# Single replacements in a nanobody against beta-galactosidase

Target, beta-galactosidase (possibly one domain of it): MAKMSAKEMSLRAIELYYEGKHDELETILDALRERAPKTHRRTVEHLDSIIHDNAMLDVIGEIELW

Starting nanobody, numbered sequentially along the chain: QVQLVESGGGLVQAGGSLRLSCAASGFTGIPLETRWYRQAPGKEREWVAAISSFSGRTYYADSVKGRFTISRDNAKNTVYLQMNSLKPEDTAVYYCNVLEGLPGGYFDEYWGQGTQVTVSA

This is the structural model for those sequences.
Amino acid sequence: MAKMSAKEMSLRAIELYYEGKHDELETILDALRERAPKTHRRTVEHLDSIIHDNAMLDVIGEIELW
Amino acid sequence: QVQLVESGGGLVQAGGSLRLSCAASGFTGIPLETRWYRQAPGKEREWVAAISSFSGRTYYADSVKGRFTISRDNAKNTVYLQMNSLKPEDTAVYYCNVLEGLPGGYFDEYWGQGTQVTVSA
């Protein structure tokens, strides 16, 4: 098992979110928090932004004809 | 089966405070975001506040910013809405709403039954 860089762990976290593998996502985020706190913060902020923006688009949900 | 149970509503005088709770159970996945909505008589349901599961980042509607605080207790799987400086305009049924993640970046939503908050002048 090769060690992942902090960047690779961050990208893997995004991947795990889209795969719906939330237990593995929590594990990698915990590891990232211990190993690279700044990268961890950026990663969780990125995930939160994706989730919140998608949810708010759903709330204002109009069909765009463009 | 997912269950969301709101509590903490009641009658309070203007200027007062209440704390609402949303206790969640039965998820097969982990909630991604928890929100509070409210609906006053004769009005459309409006979003009030949200808290994300990953960072704990909080979001607020302009009408409640500075007066309401959303928070989470992961050990109890419970989200709170602390409501301070309450106004008669805050009178509504308050609903907890939870976003559950699905593969591909899609999501399902779950709603509680609501708790009544009444603010008297």

All structures and changes in binding were computed predictions, and none was checked by measurement.

Mutant 1. The Y59H variant was predicted to bind more weakly than the starting design, which remained the baseline. Neither the original tyrosine nor the smaller histidine at this CDR2 position gave a reliable model of the complex, so contacts could not explain the loss.

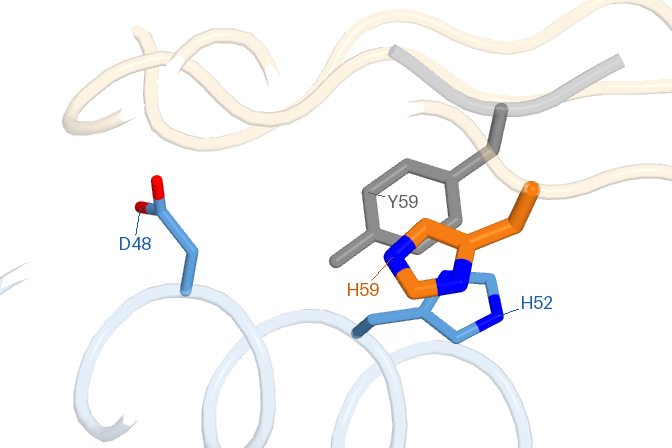
Y59H, with the old side chain in gray, the new one in orange, and target Asp48 and His52 in blue. Throughout, dashed lines are the polar contacts of just the one model drawn; the description keeps to bonds found in a majority of the models.

Mutant 2. The F54I mutant looked like a step backward in the predictions and was dropped. A branched aliphatic side chain took the place of an aromatic ring in CDR2, but the binder's placement was too uncertain with either to show why that mattered.

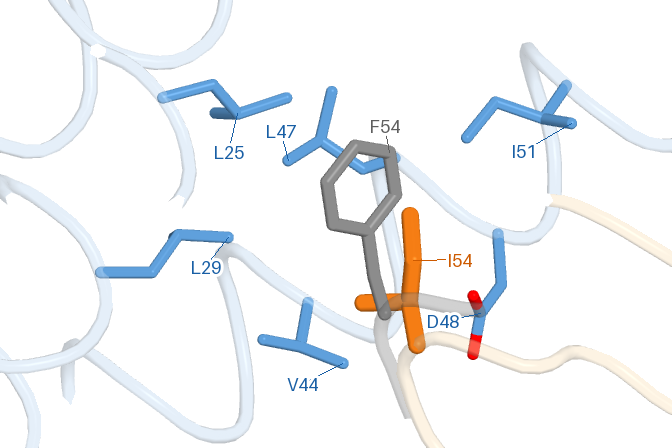
F54I with target Leu25, Leu29, Val44, Leu47, Asp48 and Ile51.

Mutant 3. Following G29S, the complex showed improved predicted binding. The binder now settled into a credible position, with the new Ser29 in CDR1 hydrogen-bonded to target His22. Serine offers a hydroxyl and is less flexible than glycine, and either property may have helped. G29S entered the baseline.

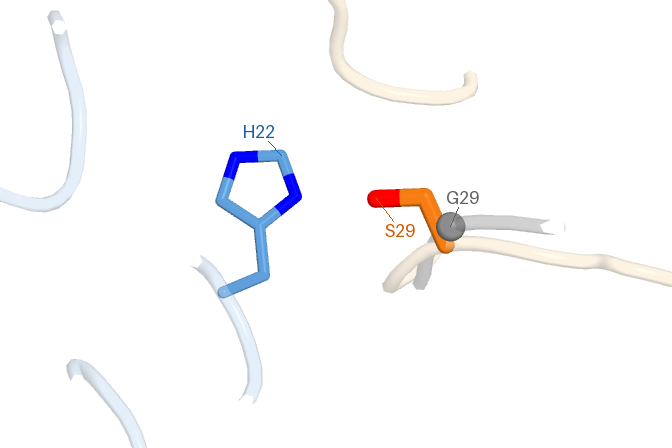
G29S with target His22.

Mutant 4. F54I, made on this new baseline, was predicted to leave the binder holding the target far less tightly. Binder Phe54 had nestled against target Leu25, Leu29, Val44, Leu47, Asp48 and Ile51, with a backbone hydrogen bond to Asp48. With isoleucine, the binder could no longer be placed reliably, suggesting that the ring anchored it on this largely hydrophobic helical surface. Phe54 stayed.

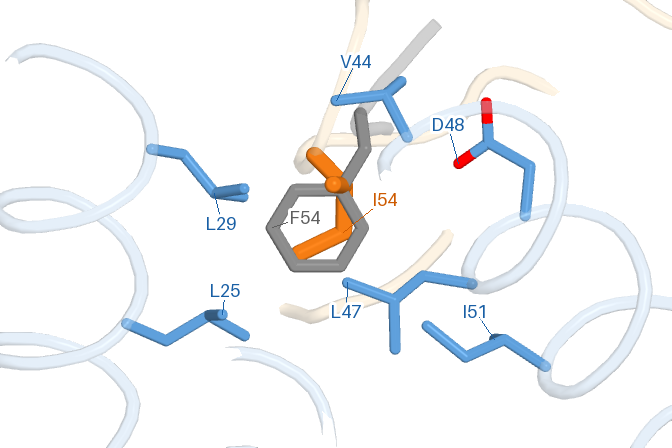
F54I shown with target Leu25, Leu29, Val44, Leu47, Asp48 and Ile51.

Mutant 5. The computed binding outcome for G104V, relative to the baseline, was a loss. The backbone at this CDR3 position kept its hydrogen bond to the backbone of target Tyr18, but the binder's framework Trp47 lost contact with target Val59. Valine allows fewer backbone shapes than glycine and may have shifted the binder's seating. Glycine was retained.

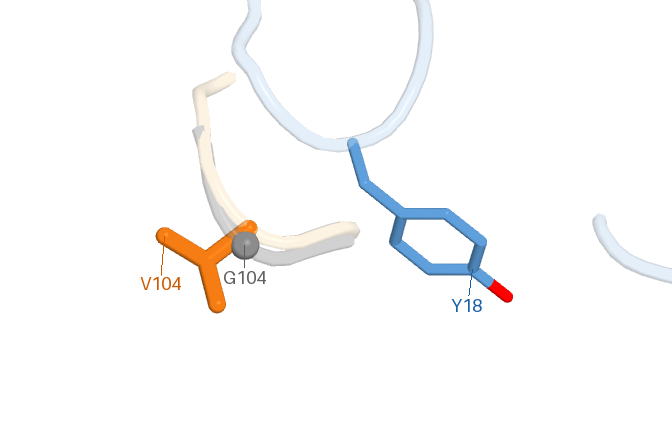
G104V with target Tyr18.

Mutant 6. The S52G variant was predicted to bind far more strongly than the baseline. Ser52 in CDR2 had rested against target Asp48, whereas glycine only grazed it. The backbones of binder Ser53 and Gly56 gained hydrogen bonds to Asp48, and binder Trp47 reached target His52. Removing the side chain probably let the loop close around the carboxylate. That apparently outweighed the loss of packing by binder Phe54, Leu99 and Phe107 against target Asp48, Ala55 and Asn54, respectively. The baseline became G29S/S52G.

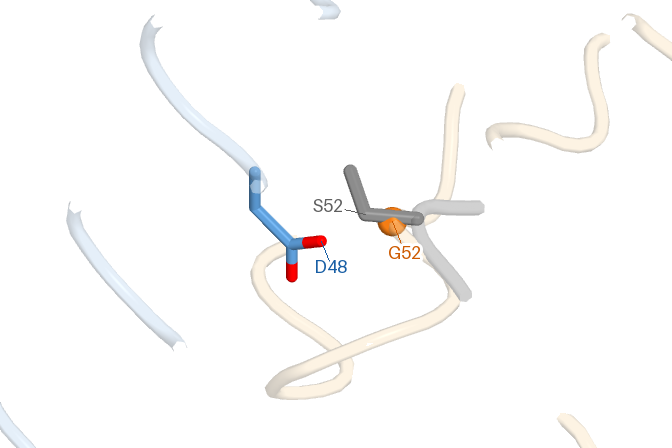
S52G with target Asp48.

Mutant 7. The S55N mutant looked like a setback for predicted binding and was discarded. Like serine, asparagine at this CDR2 position touched target Val44 and Glu45 and made a backbone hydrogen bond to target Asp48. However, serine's side-chain bond to Asp48 disappeared. That was the likely cost, even though binder Arg57 gained packing and a backbone hydrogen bond with the same aspartate.

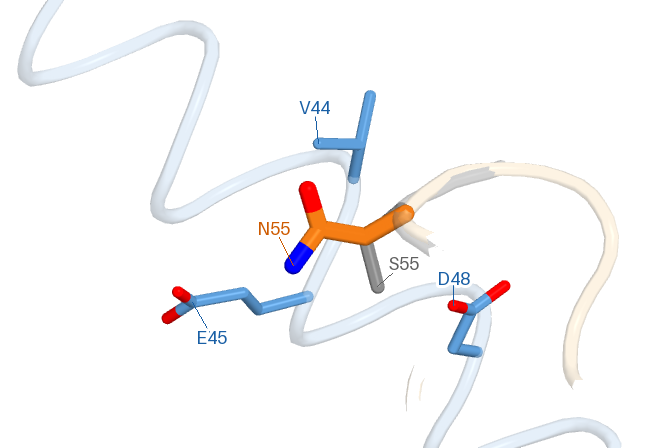
S55N with target Val44, Glu45 and Asp48.

Mutant 8. Following S55H, modelled binding was essentially unchanged. Histidine also gave up the side-chain bond to target Asp48, but it hydrogen-bonded to target Glu45 and touched target Arg41, while binder Arg57 engaged both acidic residues. The new side-chain bond may have supplied the compensation that asparagine lacked. The baseline kept Ser55.

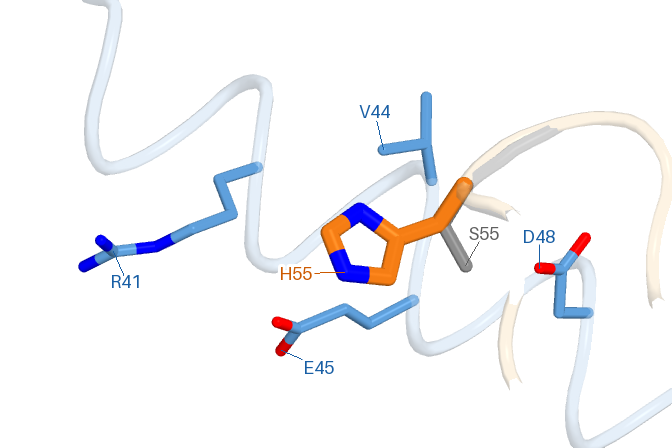
S55H with target Arg41, Val44, Glu45 and Asp48.

Mutant 9. G52R was predicted to leave the binder far more loosely bound and was rejected. Glycine had only skimmed target Asp48, and with arginine no dependable binding arrangement emerged. A positive charge near an aspartate can seem attractive, but this long side chain probably crowded the space where the loop's backbone received Asp48.

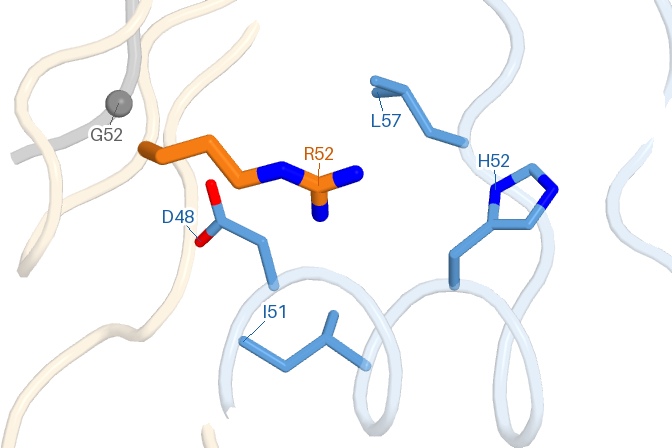
G52R with target Asp48, Ile51, His52 and Leu57.

Mutant 10. The predicted binding outcome for Y59T, against the baseline, was a wash. Threonine preserved tyrosine's packing against target His52 and added a hydrogen bond to it, while binder Arg57 gained contacts with target Asp48 and Ser49. These additions may only have made up for the missing aromatic surface. Tyr59 stayed.

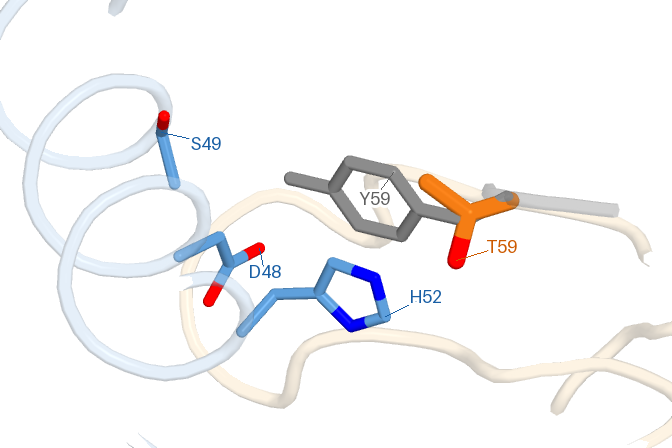
Y59T with target Asp48, Ser49 and His52.

Mutant 11. For the L32W variant, computed binding was weaker than the baseline's. Leu32 in CDR1 had lain against target Tyr17 and Ile51. Tryptophan kept both contacts and reached target His22, which binder Ile30 ceased to touch. Binder Phe54 and Pro103 also gained packing with target Asp48 and Glu19, respectively. The bulky indole may have disturbed the loop's fit despite the added contacts, and leucine was retained.

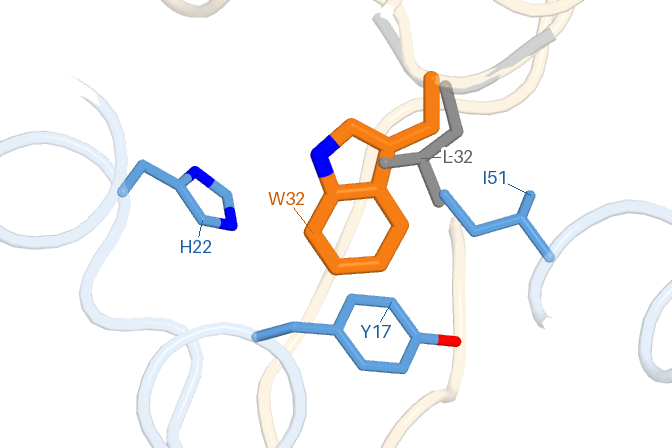
L32W with target Tyr17, His22 and Ile51.

Mutant 12. The I30T mutant looked like a draw in the predictions and was not adopted. Ile30 in CDR1 had leaned on target His22 and Glu26, whereas threonine hydrogen-bonded to Glu26. Binder Ser29 lost its bond to His22, and binder Phe107 gained packing with target Ile51 and Asn54. The gains and losses seemed to cancel.

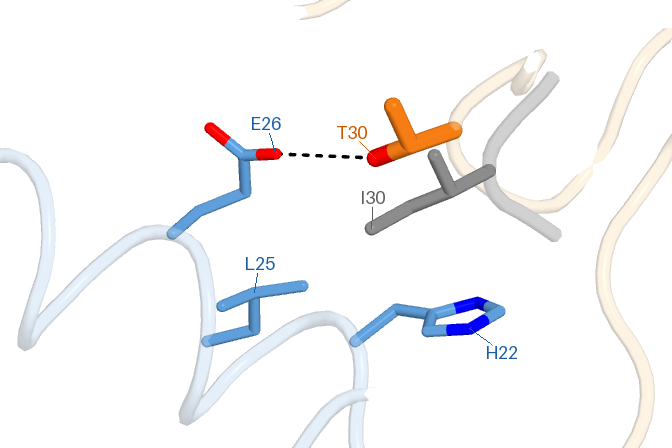
I30T with target His22, Leu25 and Glu26.

Mutant 13. Following S55Y, the complex showed about the same predicted binding, and Ser55 remained. Like histidine, tyrosine traded the side-chain bond with target Asp48 for one with Glu45 and reached target Arg41. Binder Arg57 again engaged both acids, while binder Pro103 left target Gly20. This position apparently tolerated bulk, provided its side chain still bonded to a carboxylate.

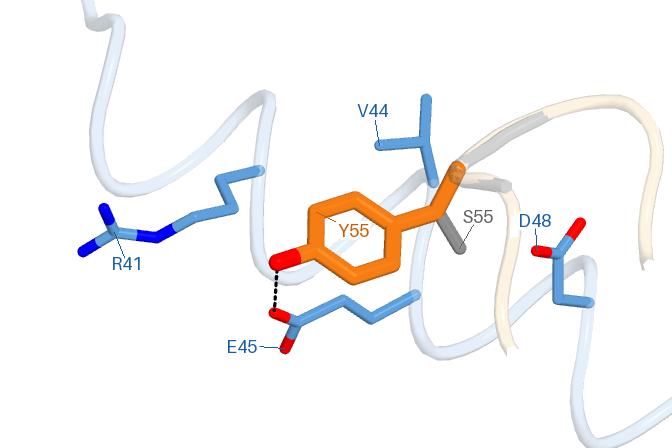
S55Y with target Arg41, Val44, Glu45 and Asp48.

Mutant 14. F54I, now made on G29S/S52G, was predicted to leave the binder holding on less tightly. Isoleucine kept the backbone bond to target Asp48 and the packing with Val44, Leu47 and Ile51, but missed target Leu25 and Leu29. Binder Ser29 and Ile30 also lost target His22, and binder Ser53 lost its bond to Asp48. New contacts from binder Ser55, Tyr59 and Leu99 did not compensate. The ring's longer reach seemed important, and Phe54 was kept.

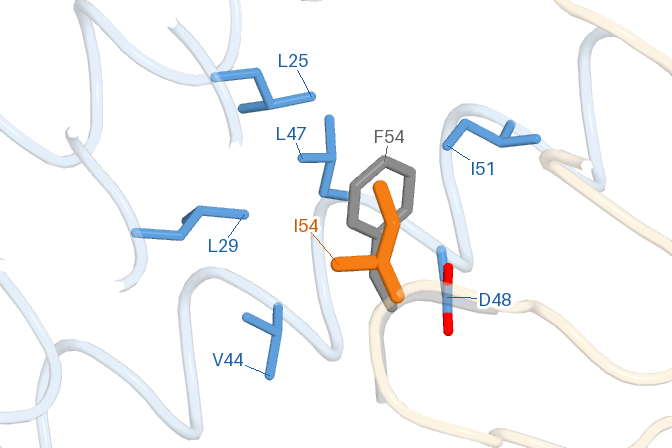
F54I alongside target Leu25, Leu29, Val44, Leu47, Asp48 and Ile51.

Mutant 15. The modelled binding outcome for P31I, compared with the baseline, was a gain. Neither residue at this CDR1 position touched the target consistently, so contacts did not explain the result. Relief of proline's backbone constraint was one possibility. P31I was carried forward.

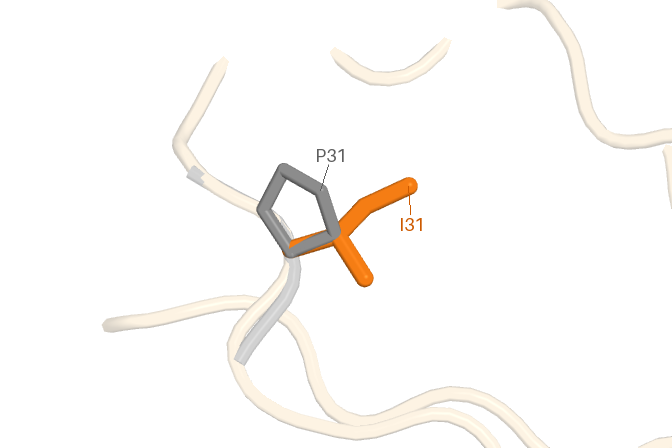
P31I, with no target residue near enough to be drawn.

Mutant 16. The Y106L variant had predicted binding on par with that of the new baseline and was not kept. Neither tyrosine nor leucine at this CDR3 position made lasting contact with the target, consistent with a side chain that contributed little.

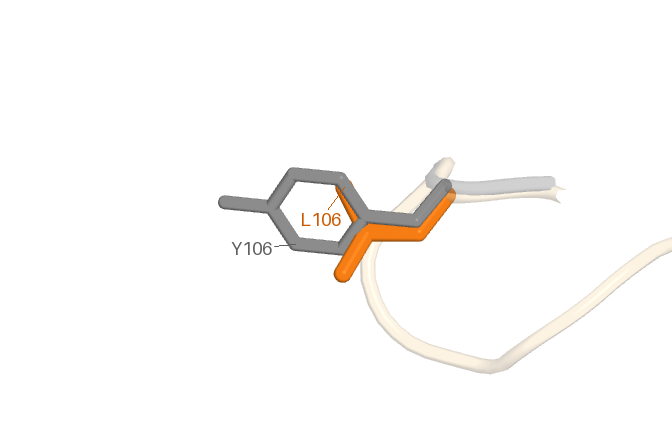
Y106L, with no target residue close enough to show.

Mutant 17. The P103Y mutant looked like a wash in the calculations. Proline in CDR3 had touched Gly20 in a target loop, and tyrosine lay against neighbouring target Glu19 instead. Exchanging these contacts brought no apparent advantage, and Pro103 stayed.

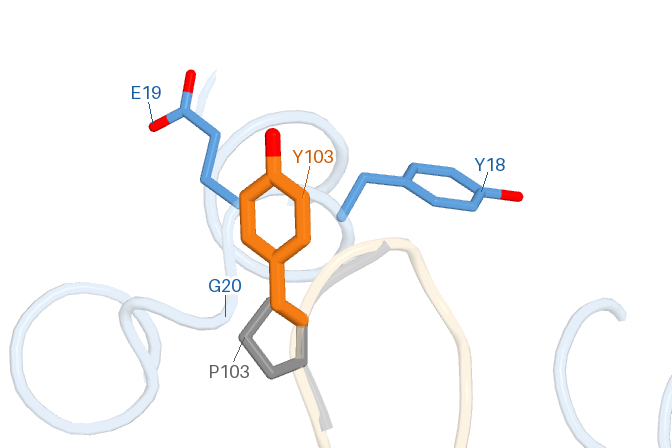
P103Y with target Tyr18, Glu19 and Gly20.

The best design overall was G29S/P31I/S52G, which had a confidently modelled interface and was predicted to bind far better than the starting nanobody.

Its sequence: QVQLVESGGGLVQAGGSLRLSCAASGFTSIILETRWYRQAPGKEREWVAAIGSFSGRTYYADSVKGRFTISRDNAKNTVYLQMNSLKPEDTAVYYCNVLEGLPGGYFDEYWGQGTQVTVSA

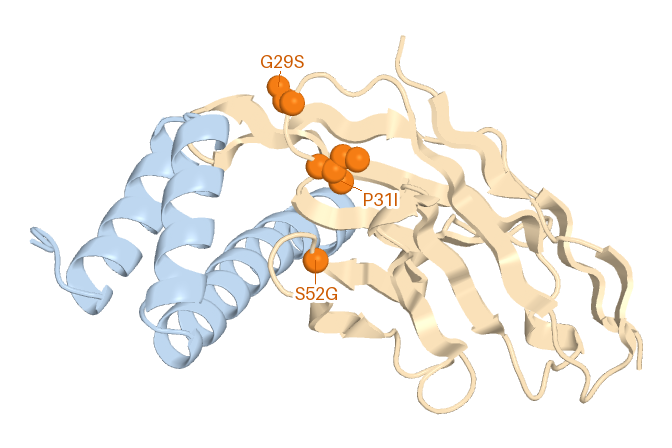
The final complex, with the target in pale blue, the binder in pale orange and the G29S/P31I/S52G replacements as orange spheres.

Taken together, the predictions favored a binder whose CDR2 wrapped target Asp48 in backbone hydrogen bonds, supplied in the final model by residues 53 through 57. Glycine did best at binder position 52, probably by leaving room for that arrangement. Position 54 favored phenylalanine, which spanned the target's hydrophobic patch from Leu25 and Leu29 to Val44, Leu47 and Ile51. Position 55 favored a side chain that hydrogen-bonded to target Asp48 or Glu45, while position 59 accepted tyrosine or threonine against target His52.

In CDR1, the predictions favored Ser29, although its bond to target His22 was not among the final contacts, along with Ile31 and a moderately sized Leu32 against target Tyr17 and Ile51. In CDR3, they favored Gly104, paired backbone to backbone with target Tyr18. Binder Glu33, Tyr37, Trp47 and Phe107 extended the interface along the target helix from His52 to Val59, but were never varied. Neither was binder Glu109, which sat near the like charge of target Asp58.

The replacements to avoid, according to the predictions, were above all G52R and F54I, followed by S55N, L32W and G104V, as well as Y59H, which was tried only on the starting design. Added bulk and extra contacts often brought no benefit, whereas the largest predicted gain came from removing a side chain beside target Asp48.